Tuning a minibinder against a Flavobacterium Aha1-like protein

A tryptophan stands out at this site on the Activator of Hsp90 ATPase-like protein from Flavobacterium. It sits on a strand, and both the first and third helices of a 64-residue minibinder leaned on it. Every structure and binding effect described here was computed rather than measured, so however reasonable they look, they remain predictions.

Target sequence: METFITREAQESKLFLQVNFDYKYLSRTWVEKEEIGTWKKTTINDSMPGNGNIAFFEVGKSIEYKDLNRIVIITYFDLQKIKDKEEFLKKLKINYNLVEDDDKPGNFHESKIYTCKEDEWILSDDETILLVTKIIEIK

Starting binder, the initial parent sequence: EEEKFALKLKGLTSLFAREDEEIQKKIVKALASVLKKRPSYLEKFKENLTPDQVKILKKAMKQV

The first variant was L7F/E47Q. In helix 1, binder L7 had rested against target E119, T132 and I134, while binder E47 in helix 3 grazed target K39. Computed binding went down sharply. No reliable bound arrangement emerged; phenylalanine may be too bulky here, though either mutation could be responsible.

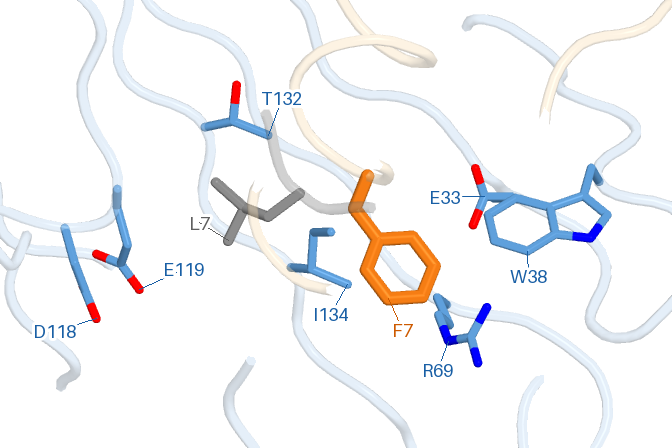
Binder L7F, old side chain in gray and new in orange, with target residues including E119, T132 and I134 in blue. The close-ups each come from a single predicted structure, whose polar contacts are dashed; the discussion ignores those that don't recur across predictions.

L7K/Y41Q changed the same leucine and a helix 3 tyrosine that lay against target W38. This variant was predicted to bind far worse. Neither new residue held a lasting contact, the binder shifted, and its K10 lost a salt bridge to target E33. Giving up packing in two helices probably loosened the fit.

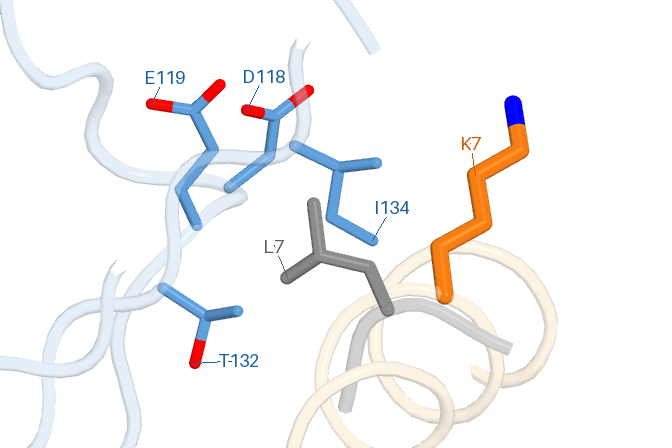
Binder L7K with target D118, E119, T132 and I134.

R18K/E19S altered the end of helix 1 and the following loop. Binder R18 had touched target R27 and W29, hydrogen-bonded to T42 and paired with D45, while binder E19 engaged target R27 and Y75. The modelled interface deteriorated badly. With no dependable placement of the binder, the loss of this polar network is only a possible cause.

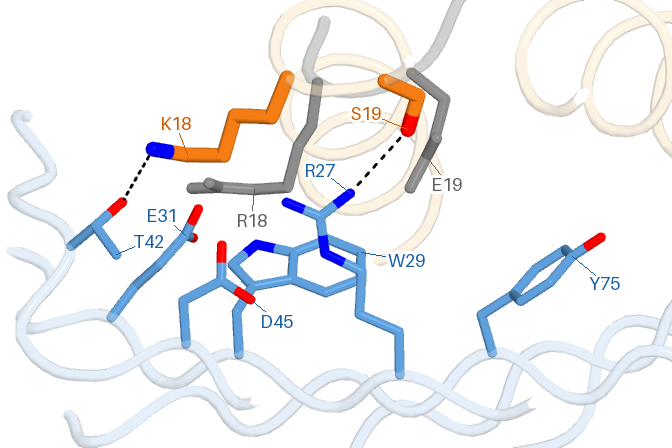
Binder R18K/E19S with target R27, W29, T42, D45 and Y75.

L7Q/A30I replaced the leucine beside target T132 and I134, plus a helix 2 alanine that had no stable partner. Computed binding went up, and this became the parent sequence. Binder Q7 kept the packing on those residues and added hydrogen bonds to target E119 and the backbones of M1 and T132. Binder I30 reached target S123 and D124. Glutamine seems suited to this partly polar spot, but isoleucine's extra reach could equally explain the gain.

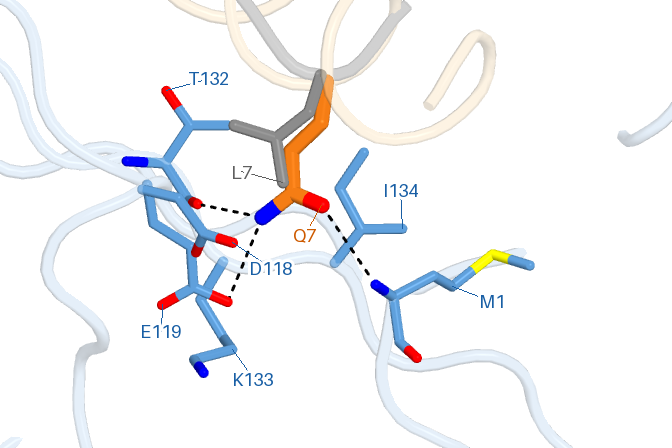
Binder L7Q with target M1, E119, T132 and I134.

In R18D/I23L, the binder gave up an arginine touching target W29 and D45, and a helix 2 isoleucine against target Y75 and I128. The predicted effect was strongly negative. No convincing complex formed, perhaps because the target's nearby acidic residues repelled the aspartate.

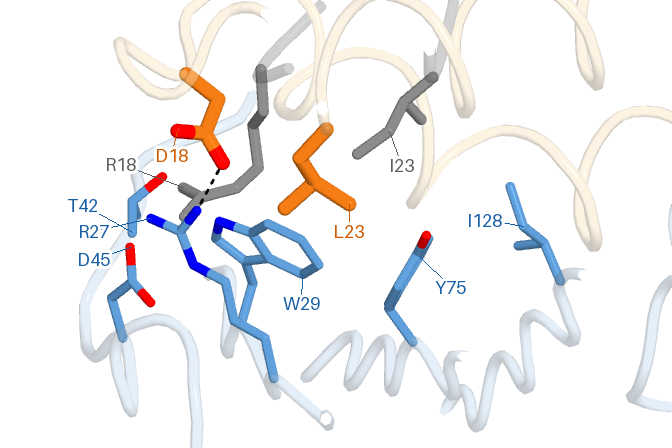
Binder R18D/I23L with target W29, D45, Y75 and I128.

E19G/F45V shortened the loop glutamate, by now only brushing target R27, and a helix 3 phenylalanine resting on target W38. The modelled interface improved, and both mutations were kept. Binder G19 and V45 made only glancing contacts, but binder L9 now met target W38, and binder R18 gained a salt bridge to target E31 and a hydrogen bond to T42. The smaller residues may have let helix 1 settle differently.

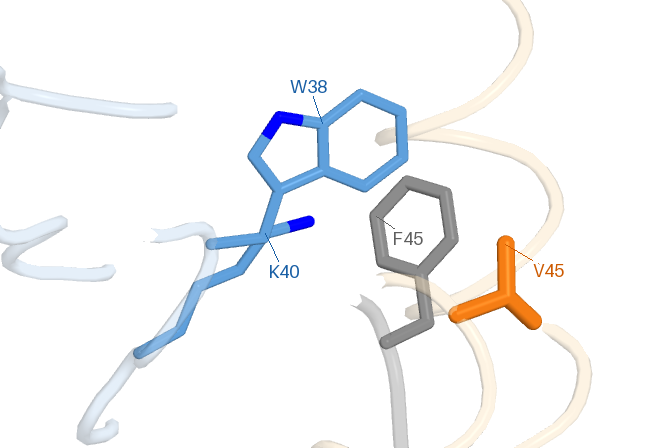
Binder F45V with target W38 and K40.

V34Y changed a helix 2 valine with no persistent target contact. The variant was predicted to bind better and became the parent sequence. The tyrosine only skimmed target I121, and binder K26 lost its packing on target D125, so the contacts do not explain the gain.

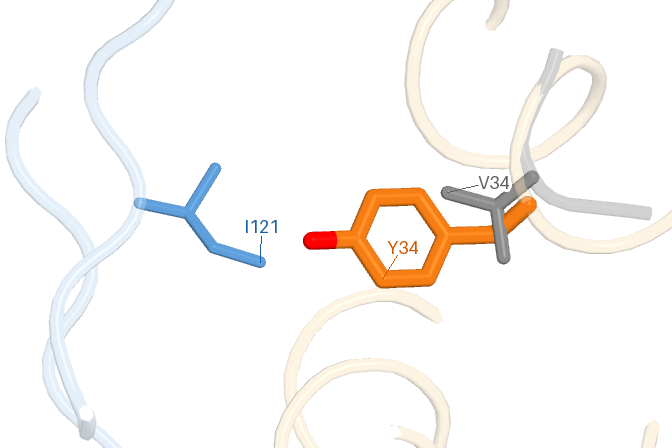
Binder V34Y with target I121.

R18V removed the arginine that now engaged target W29, E31 and T42. Computed binding was about unchanged, and the parent sequence stayed. Valine still lay against target W29, which binder S14 now also contacted. The arginine's polar bonds therefore seem dispensable, or were offset by the serine's new contacts.

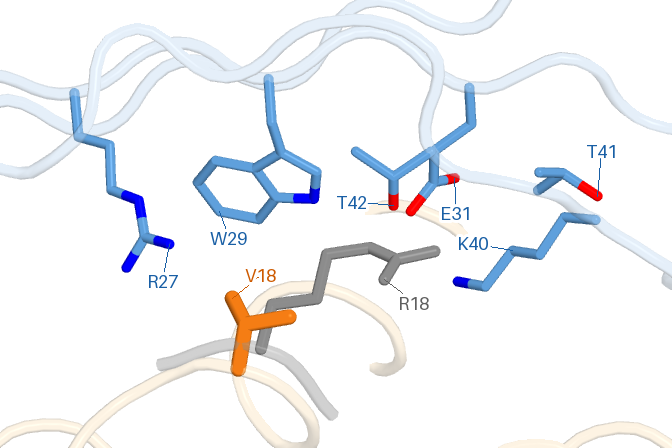
Binder R18V with target W29, E31 and T42.

R18E/G19E put glutamates in place of that arginine and the glycine grazing target W29. The modelled interface deteriorated greatly. Both glutamates formed salt bridges with target R27, but binder position 18 left target W29 for Y75. Repulsion from target E31 could have redirected it, in keeping with the aspartate variant.

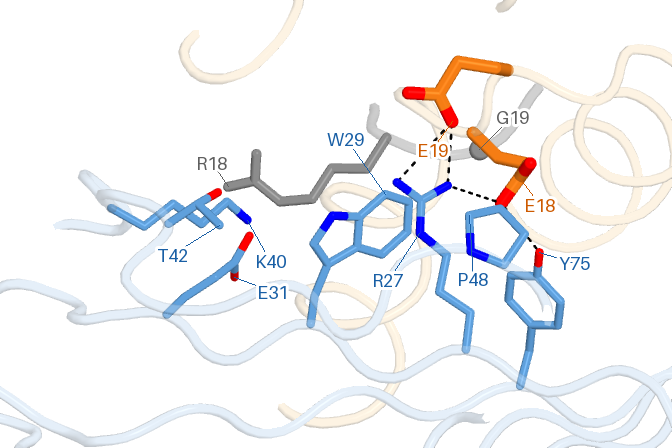
Binder R18E/G19E with target R27, W29, E31 and Y75.

K4E/L15F changed two helix 1 residues: a lysine salt-bridged to target D118, and a leucine nestled among target W29, Y75 and L130. Computed binding went down steeply. Binder E4 now faced a like charge, while binder F15 kept the leucine's partners and added target I128. Repulsion is a plausible cause, although crowding by the ring cannot be excluded.

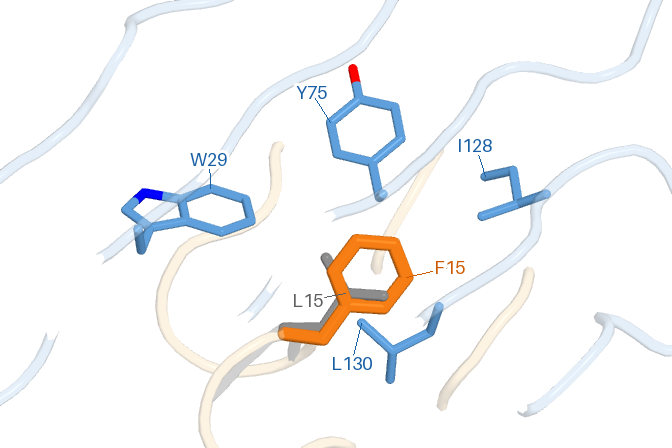
Binder L15F with target W29, Y75, I128 and L130.

L12R/R18K replaced a helix 1 leucine lying on target I121 and L130, along with the arginine beside target W29 and E31. The result was predicted to bind much worse, and the binder could not be placed with confidence. A charge on that hydrophobic patch is probably costly, though R18K was never tested alone.

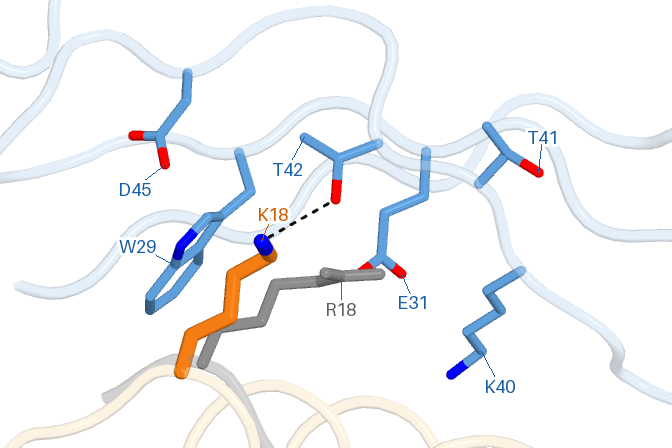
Binder R18K with target W29, E31 and T42.

E3R/G11P also fell in helix 1, where the glutamate touched target M1 and the glycine lightly met target I73, L130 and T132. Its predicted effect was large and negative. Proline pressed against target I73 and T132, but binder R3 found no steady partner and binder K4 lost target D118. Proline, which lacks a backbone hydrogen bond donor, may have distorted the helix.

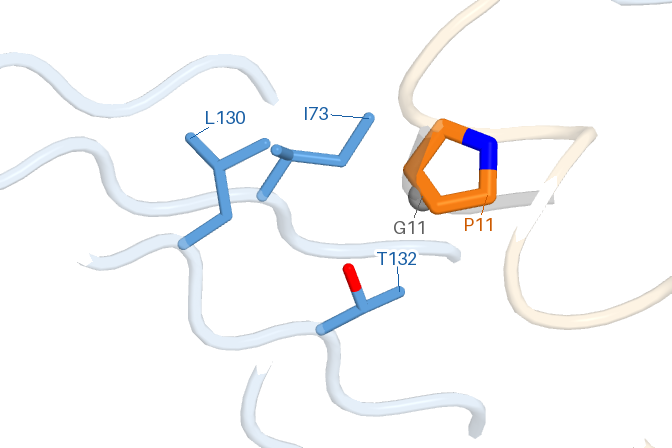
Binder G11P with target I73, L130 and T132.

Q7D/R18M exchanged the glutamine bonded to target M1, E119 and T132, and the arginine at target W29, E31 and T42. The modelled interface held roughly steady, and neither mutation was kept. Binder D7 retained the bond to the target's M1 backbone and packing on I134, while binder M18 covered target W29. As with valine, a nonpolar contact there appeared sufficient.

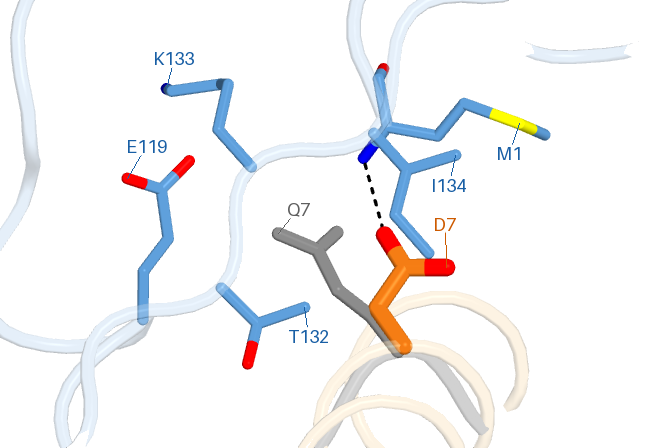
Binder Q7D with target M1, E119, T132 and I134.

K10F/Y34M replaced the helix 1 lysine that lay along target W38 and paired with E33, plus the tyrosine near target I121. Computed binding went far down. Binder F10 kept the tryptophan contact without the salt bridge, and binder M34 only brushed target I121. The missing charge pair may matter, but so may losing the previously helpful tyrosine.

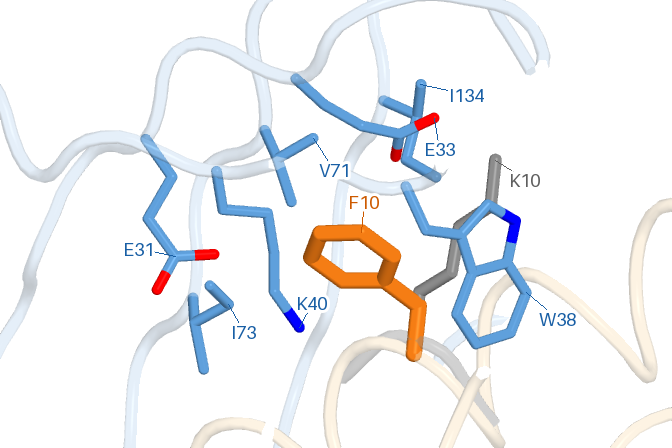
Binder K10F with target E31, E33 and W38.

K4Q/K44R changed the lysine paired with target D118 and a helix 3 lysine touching target W38 and the G36 backbone. The predicted effect was about neutral, leaving the parent sequence in place. Binder Q4 hydrogen-bonded to target D118, and binder R44 rested on target T37 and W38, apparently fair substitutes for the old contacts.

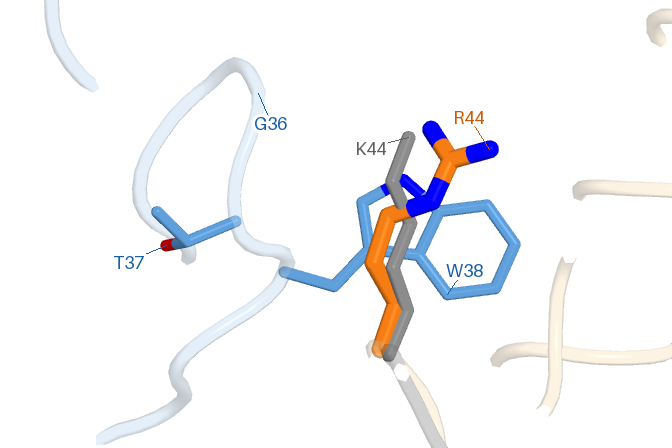
Binder K44R with target G36, T37 and W38.

E3M/E47A removed glutamates that leaned on target M1 and K39, respectively. Computed binding hardly moved, and the pair was not carried forward. Binder M3 still met target M1, while binder A47 merely grazed target T37, suggesting that neither charge was essential.

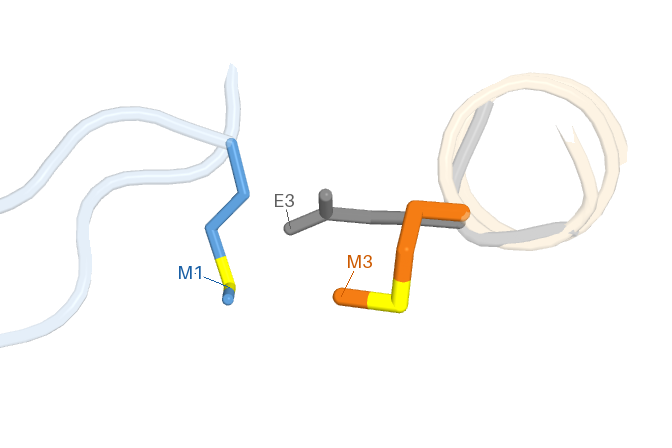
Binder E3M with target M1.

The best design overall carried L7Q/E19G/A30I/V34Y/F45V. It had a confidently modelled interface and was predicted to bind far better than the start.

Its sequence: EEEKFAQKLKGLTSLFARGDEEIQKKIVKILASYLKKRPSYLEKVKENLTPDQVKILKKAMKQV

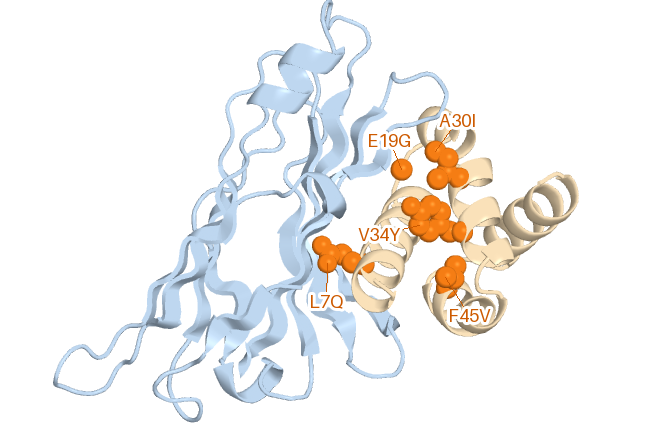
The whole final complex, target in pale blue and binder in pale orange, with side chains that differ from the start as orange spheres.

For this target, the predictions favor an interface carried by binder helix 1. Leucines at binder positions 12 and 15 cover the hydrophobic surface of target W29, Y75, I121 and L130. Around them, the favored binder has lysine at 10 for target E33 and W38, lysine or glutamine at 4 for target D118, and a hydrogen-bonding glutamine at 7, where aspartate was also tolerated. Binder position 18 can be arginine, valine or methionine, all of which reach target W29.

Elsewhere on the binder, the predictions favor tyrosine at 34, the only gain traced to a single mutation. Isoleucine at 30, glycine at 19 and valine at 45 each came within a favorable pair, and binder Y41 and K44 keep helix 3 against target W38. The cautions all rest on paired mutations, but they argue against acidic residues at binder positions 4 and 18, phenylalanine or lysine at 7, losing the lysine at 10, proline at 11, and a charge at 12.